# Designing a minibinder for a Roseivirga TOBE domain-containing protein

The target is a TOBE domain-containing protein from Roseivirga: MNTLKAEISSINTKGSLSIVTLKAAGQVLTSMVIDTPETSDILKVGNVINALFKETEVIIGLSQEQALSVENKLNGTVLSLETDELLARVVIQIDTALISSITTTSALKKLNLAKGTAVFAMIKSNEIMLSAI

The starting minibinder is: SEMERRLQELLARFAARAAAALEARDRSFDIPGFKAEFKGRVARIQADHGVNDPNRQAQILHGTPDYLIQLQFLQSQ

The two are predicted to dock like this:
Amino acid sequence: MNTLKAEISSINTKGSLSIVTLKAAGQVLTSMVIDTPETSDILKVGNVINALFKETEVIIGLSQEQALSVENKLNGTVLSLETDELLARVVIQIDTALISSITTTSALKKLNLAKGTAVFAMIKSNEIMLSAI
Amino acid sequence: SEMERRLQELLARFAARAAAALEARDRSFDIPGFKAEFKGRVARIQADHGVNDPNRQAQILHGTPDYLIQLQFLQSQ
Repeated sequence: MNTLKAEISSINTKGSLSIVTLKAAGQVLTSMVIDTPETSDILKVGNVINALFKETEVIIGLSQEQALSVENKLNGTVLSLETDELLARVVIQIDTALISSITTTSALKKLNLAKGTAVFAMIKSNEIMLSAI
Repeated sequence: SEMERRLQELLARFAARAAAALEARDRSFDIPGFKAEFKGRVARIQADHGVNDPNRQAQILHGTPDYLIQLQFLQSQ
């Protein structure tokens, strides 16, 4: 489970759904949650919270300029790679924080990653959870 | 652990309720009430075991968002 300390900068709510804009690791994140400021005490502009997301939901890209319906593209560098026959884990440094991506070894090999390679960690807004510190 | 078994059993029941509502295309499903009940029961199970772990609570609660997002979209159409 990836964890980033984040500050809420804006909240847009319709019905039971909120789009939450966060500042984390010197970058902007967006989270789509089924909560509102009236149903969750942590949903307040200026609050410092945890942004959580699964390692298996992190996609690695090499170019920010790819047109994708993914709002979260975090600039980072490859710190380490661990592979077995079927699965690979990549640790990415984003400012002072570390995040991990787990994908298939075959998908990772197509990227020809090495330690120090500049990458984008991509996460869909609905895969980012928010929790109290 | 017993706490984790109870949390997974709770998640399975709440996921099944949300999935059934989506299958039925229930435009009147009470999303806020469902979330409040689910949140309360997750916190209660942890408290029974002397635990308060907000990160783990958020992870368990994340087992139903895909159904609830689709229900919210259905109800807004």

Nothing here is measured in a lab: every structure and every effect is a computed prediction.

## Helix 2 and the target's Ile34 and Asp35

After Lys35Leu in helix 2, how well does this binder bind? Probably about as well as before, by prediction. Lys35 forms a salt bridge with target Asp35, rests against target Ile34 and hydrogen-bonds to its backbone. Leucine simply leans on Asp35, so the lysine's polar bonds seem dispensable. The starting design remains the reference, the best design so far, on which each round builds.

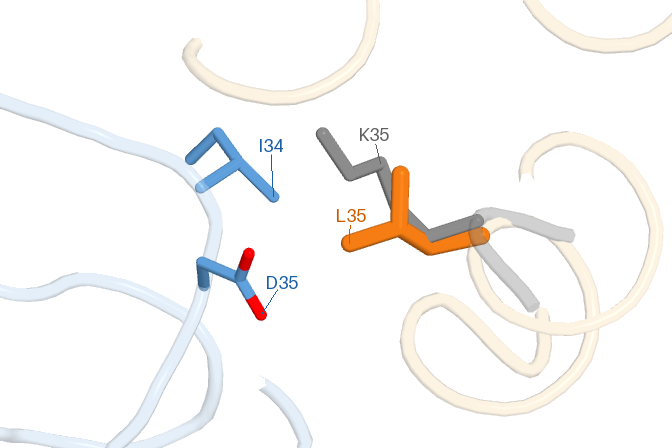
Lys35Leu beside target Ile34 and Asp35, with the old side chain gray, the new one orange and target residues blue. These views use one predicted model apiece and draw its polar contacts as dashes; a bond that most other predictions lack is treated as absent in the text.

True or false: compared with the reference, combining Pro32Tyr, Lys35Trp and Ile69Asn changes binding very little? False; predicted binding deteriorates, and the reference stands. Tyr32 reaches target Thr39, and Trp35 retains the contacts with target Ile34, but Asn69 only grazes target Met32 and Ile34, where isoleucine sits snugly. Losing that hydrophobic contact may outweigh the additions, though no mutation is isolated.

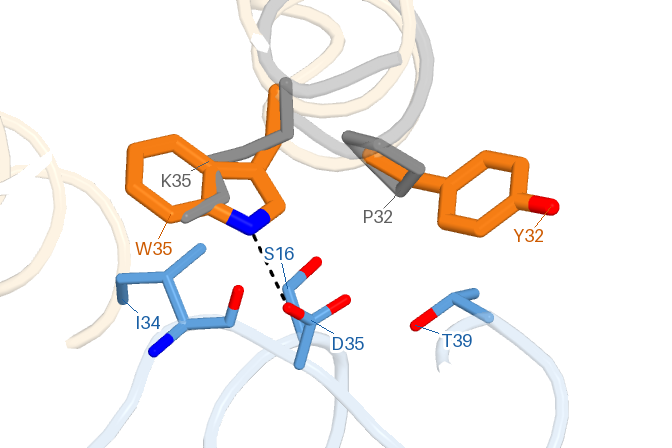
Lys35Trp and Pro32Tyr with target Ser16, Ile34, Asp35 and Thr39.

Do Ile31Glu, Lys35Arg and Ala58Gly together help or hurt? They hurt predicted binding badly and are dropped. No reliable bound arrangement emerges, so the new contacts are unknown. Possibly a charge is unwelcome where Ile31 meets target Ser16, or flexible glycine loosens helix 3.

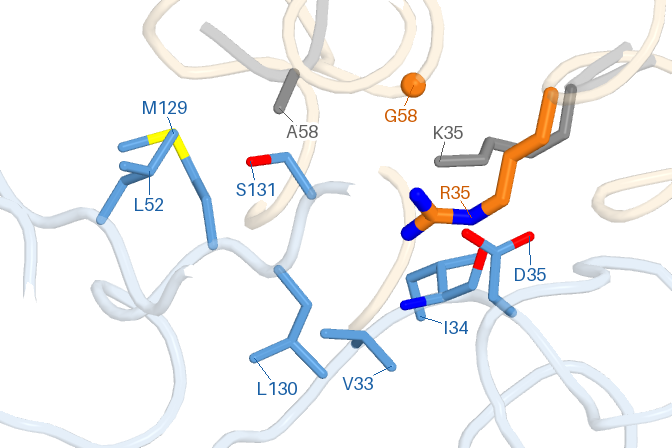
Lys35Arg and Ala58Gly, laid onto the earlier design's pose, near target Ile34, Asp35, Leu52 and Met129.

## Helix 3 and the target's Gly15–Ser16 loop

Is the variant with Lys35Leu, Gln59Glu and Gln72Glu a gain or a loss for binding? Seemingly a gain in the prediction, and all three mutations enter the reference. Glu59 still lies against target Met1. Glu72 keeps the hydrogen bond to the target's Ser16 backbone, while its packing shifts from Leu17 to Gly15 and Ser16. Since Lys35Leu alone is neutral, one or both glutamates probably contribute.

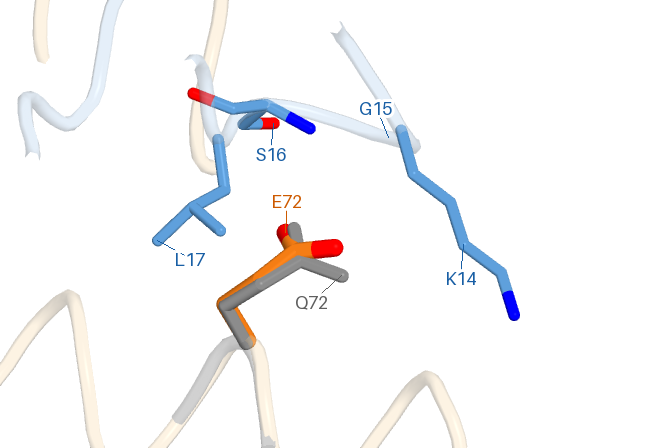
Gln72Glu with target Lys14, Gly15, Ser16 and Leu17.

After His62Tyr, Leu68Phe and Glu72Asp, how well does this binder bind? Less well than the reference, it is predicted, so none is kept. Tyr62 trades histidine's hydrogen bond to target Glu127 for one to Asp35 and covers more of the target, while Phe68 stays on target Ile34. However, the shorter Asp72 loses its packing against target Gly15 and Ser16, and binder Ile69 slips off Ile34. These losses may outweigh tyrosine's wider reach.

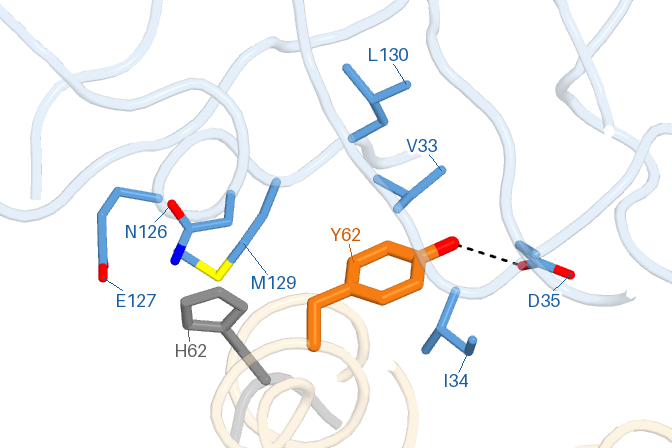
His62Tyr with target Val33, Ile34, Asp35, Glu127 and Met129.

True or false: combining Glu59Asn, Leu68Tyr and Glu72Ser changes binding very little? False; predicted binding deteriorates sharply, and the reference holds. The variant cannot be placed on the target with confidence. Serine may be too short to replace Glu72 at the target loop, and tyrosine may fit poorly at target Ile34, but both ideas are conjecture.

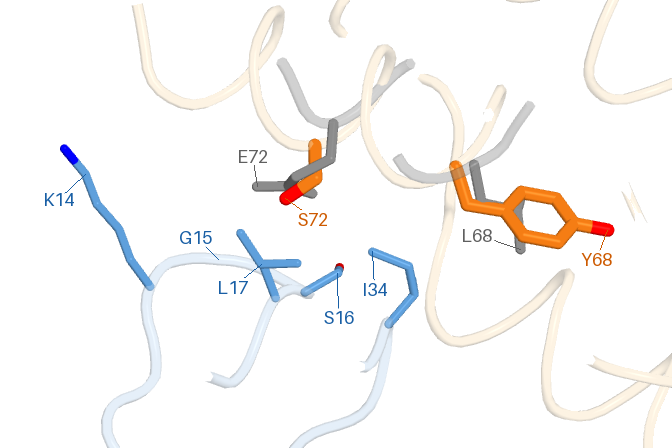
Glu72Ser and Leu68Tyr with target Gly15, Ser16, Leu17 and Ile34.

## Around the target's Asp35 and Thr39

Does Lys39Arg in helix 2 help or hurt? It hurts predicted binding, so lysine stays. Arginine preserves the salt bridge with target Asp35 but loses the hydrogen bond to the target's Thr39 backbone, and binder Leu35 shifts from Asp35 to Ile34. Positive charge alone appears insufficient: lysine's compact tip may serve both partners better than arginine's broad, flat one.

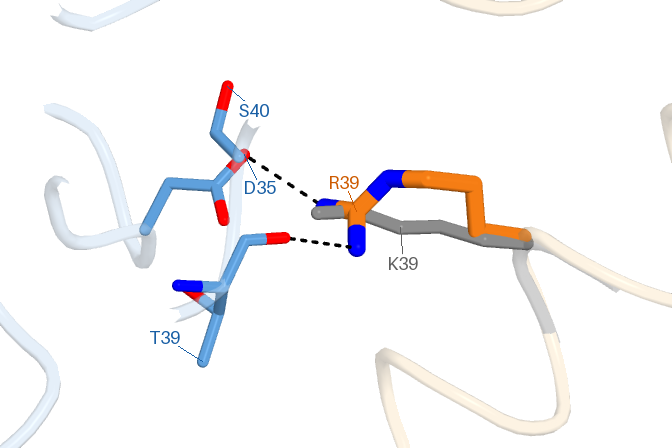
Lys39Arg with target Asp35, Thr39 and Ser40.

Would you call the combination of Leu35Gln, His62Tyr and Leu68Thr a gain or a loss? It is a predicted loss and is set aside. Gln35 hydrogen-bonds to the target's Ile34 backbone, and Tyr62 again exchanges target Glu127 for Asp35. The smaller Thr68 hardly reaches Ile34, which suggests that new polar bonds do not repay lost hydrophobic packing, although Tyr62 could itself be costly.

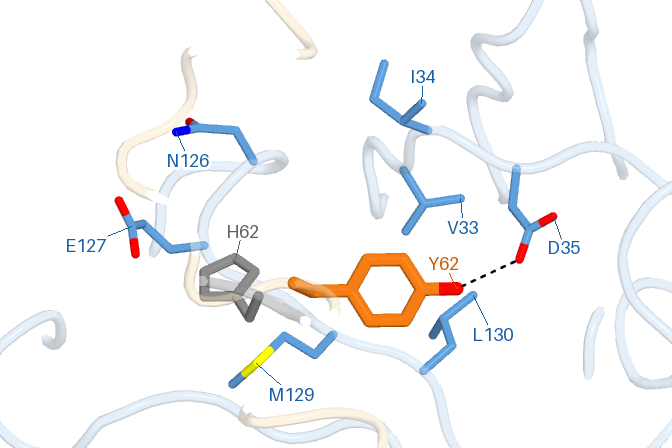
His62Tyr with target Ile34, Asp35, Glu127 and Met129.

## Helix 1

After Leu7Glu, how well does this binder bind? It is expected to bind about as well as before, and the reference is unchanged. Neither side chain makes lasting contact with the target, which probably explains why adding a charge here matters so little.

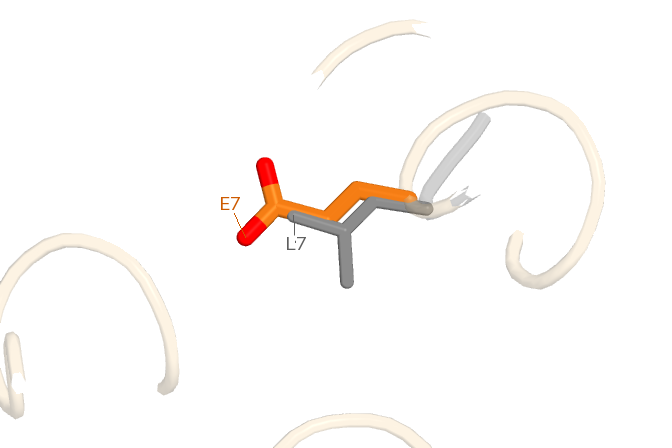
Leu7Glu, with no target residue close enough to be drawn.

## Helix 3 and the target's Met32–Ile34 strand

True or false: compared with the reference, Pro65Gln changes binding very little? False; predicted binding improves greatly, and Gln65 joins the reference. Proline has no stable contact with the target, whereas glutamine hydrogen-bonds to the backbones of target Met32 and Asn126. Its amide can both donate and accept hydrogen bonds, which likely suits it to bridging these two segments. Removing proline may also steady helix 3.

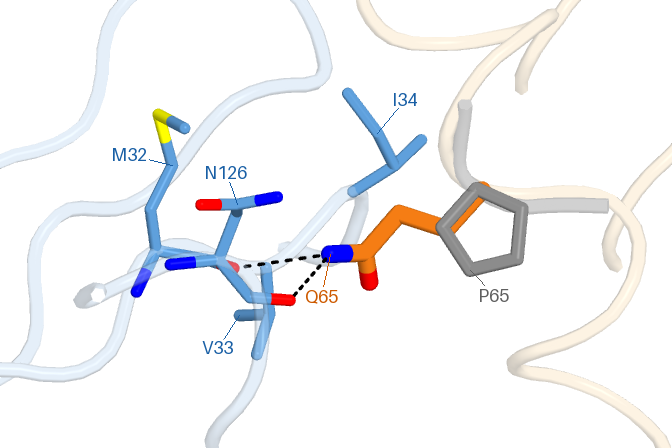
Pro65Gln with target Met32, Val33, Ile34 and Asn126.

Does Leu68Tyr help or hurt? It hurts in the prediction, so leucine remains. Tyrosine still meets target Ile34, but other contacts rearrange: binder Leu35 moves onto Ile34, Ile69 gains target Met32, and Glu72 loses its packing against target Gly15 and Ser16. The bulkier ring seems to keep its own contact at the expense of the surrounding fit.

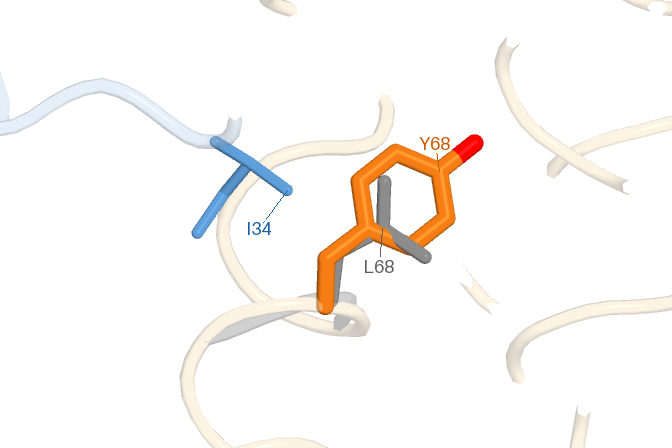
Leu68Tyr beside target Ile34.

Is the variant with Leu35Tyr, Leu68Pro and Ile69Leu a gain or a loss? Seemingly a loss, as computed, and it goes no further. Tyr35 and Leu69 both contact target Ile34, but Pro68 only brushes it. Gln65 loses its bond to the target's Met32 backbone, and Glu72 bonds to the side chain of target Ser16 instead of its backbone. Proline may distort helix 3, though its effect is not isolated.

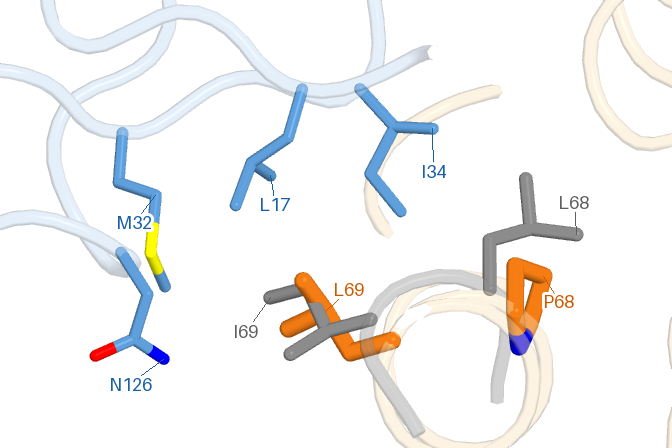
Ile69Leu and Leu68Pro with target Leu17, Met32, Ile34 and Asn126.

## The patches at the target's Ser131 and Asp35

After Pro54Val, Ala58Leu and Glu72Tyr, how well does this binder bind? Far less well, by prediction, and all three are discarded. Leu58 gains contact with target Ser131, but Val54 leaves target Ala132, and binder Asn55 loses its bond to target Asn50. Tyr72 settles on target Leu17 without glutamate's bond to the Ser16 backbone. Helix 3 thus appears to loosen at both ends of its contact surface.

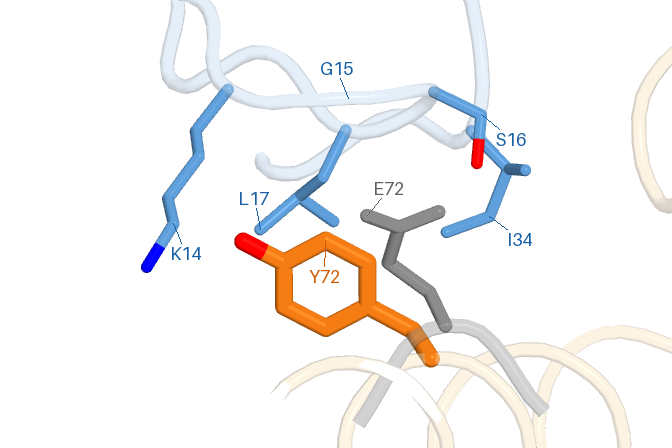
Glu72Tyr with target Gly15, Ser16, Leu17 and Ile34.

True or false: compared with the reference, Leu35Val changes binding very little? True, as predicted, and the reference keeps leucine. Valine gives up the contact with target Asp35 and only skims target Ile34. With lysine and valine each comparable to leucine, this position seems to contribute little.

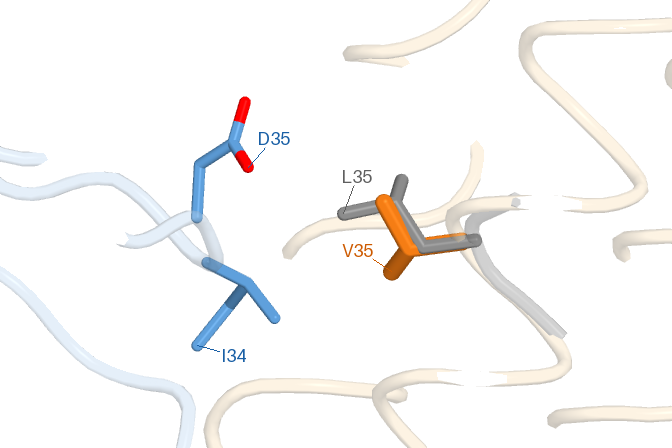
Leu35Val with target Ile34 and Asp35.

Do Lys39Tyr, Pro54Val and Ile69Thr together help or hurt? They hurt predicted binding severely and are not retained. Tyr39 loses lysine's bonds to target Asp35 and Thr39, and Thr69 contacts target Met32 in place of Ile34. Val54 again pulls back from target Ala132, and binder Asn55 again loses target Asn50. The damage may well be shared among these sites.

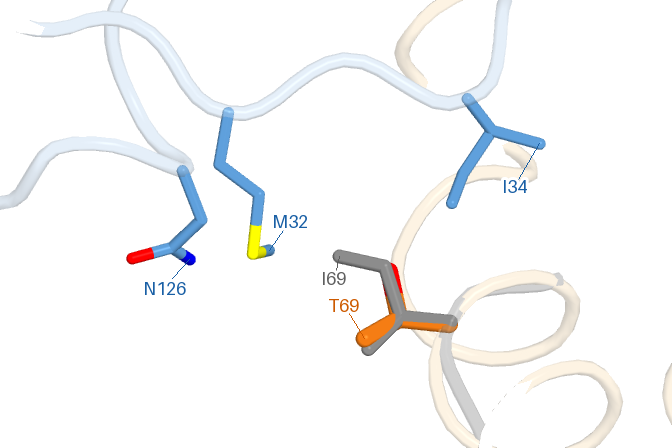
Ile69Thr with target Met32, Ile34 and Asn126.

In your view, is Asn55Asp a gain or a loss? Seemingly neither; the prediction is a wash, and asparagine stays. The similarly shaped aspartate keeps the hydrogen bonds to target Asn50 and Ser131 and the contact with Leu52, so shape and hydrogen bonding appear to matter more here than charge.

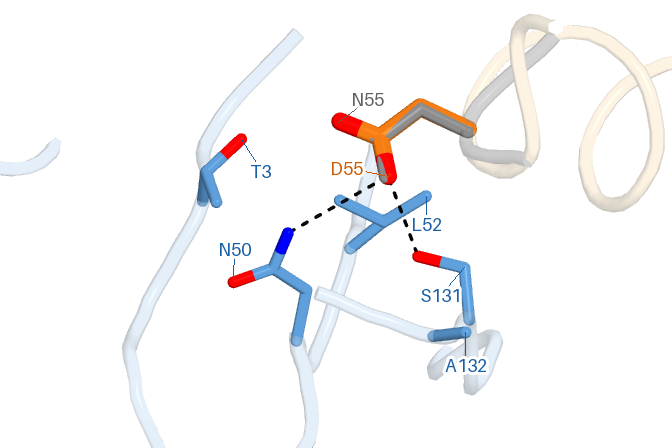
Asn55Asp with target Asn50, Leu52 and Ser131.

## What this target wants from a binder

The best design carries Lys35Leu, Gln59Glu, Pro65Gln and Gln72Glu, has a confidently modelled interface, and is predicted to bind far better than the start: SEMERRLQELLARFAARAAAALEARDRSFDIPGFLAEFKGRVARIQADHGVNDPNRQAEILHGTQDYLIQLEFLQSQ

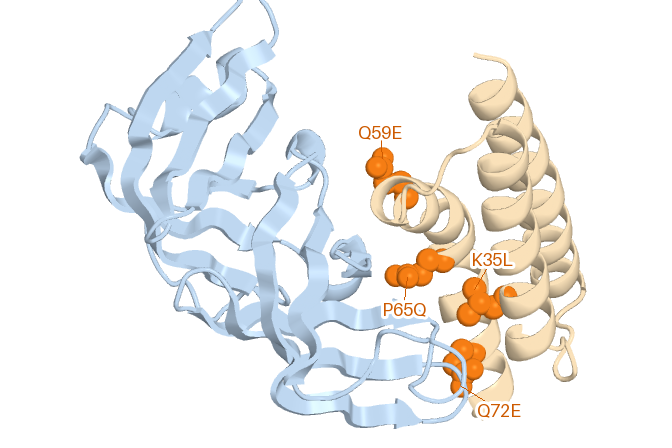
The final complex, with the target pale blue, the binder pale orange and side chains that differ from the start as orange spheres.

The predictions favor a binder that hydrogen-bonds to the target's backbone around a hydrophobic contact at Ile34. The clearest cases are glutamine at binder position 65, bridging target Met32 and Asn126, and lysine at 39, pairing with target Asp35 while reaching the Thr39 backbone. Aliphatic Leu68 and Ile69 cover target Ile34. Glutamates at 72, on the target's Gly15–Ser16 loop, and 59, against target Met1, are favored, though only tested together with other mutations.

Binder position 55 accepts asparagine or aspartate beside target Asn50 and Ser131, and position 35 tolerates lysine, leucine or valine. The predictions disfavor arginine at 39 and tyrosine at 68. Less certainly, because the evidence comes from combined mutations, they also argue against polar residues at 69, tyrosine at 62, other replacements for Leu68, and giving up Pro54 or Glu72.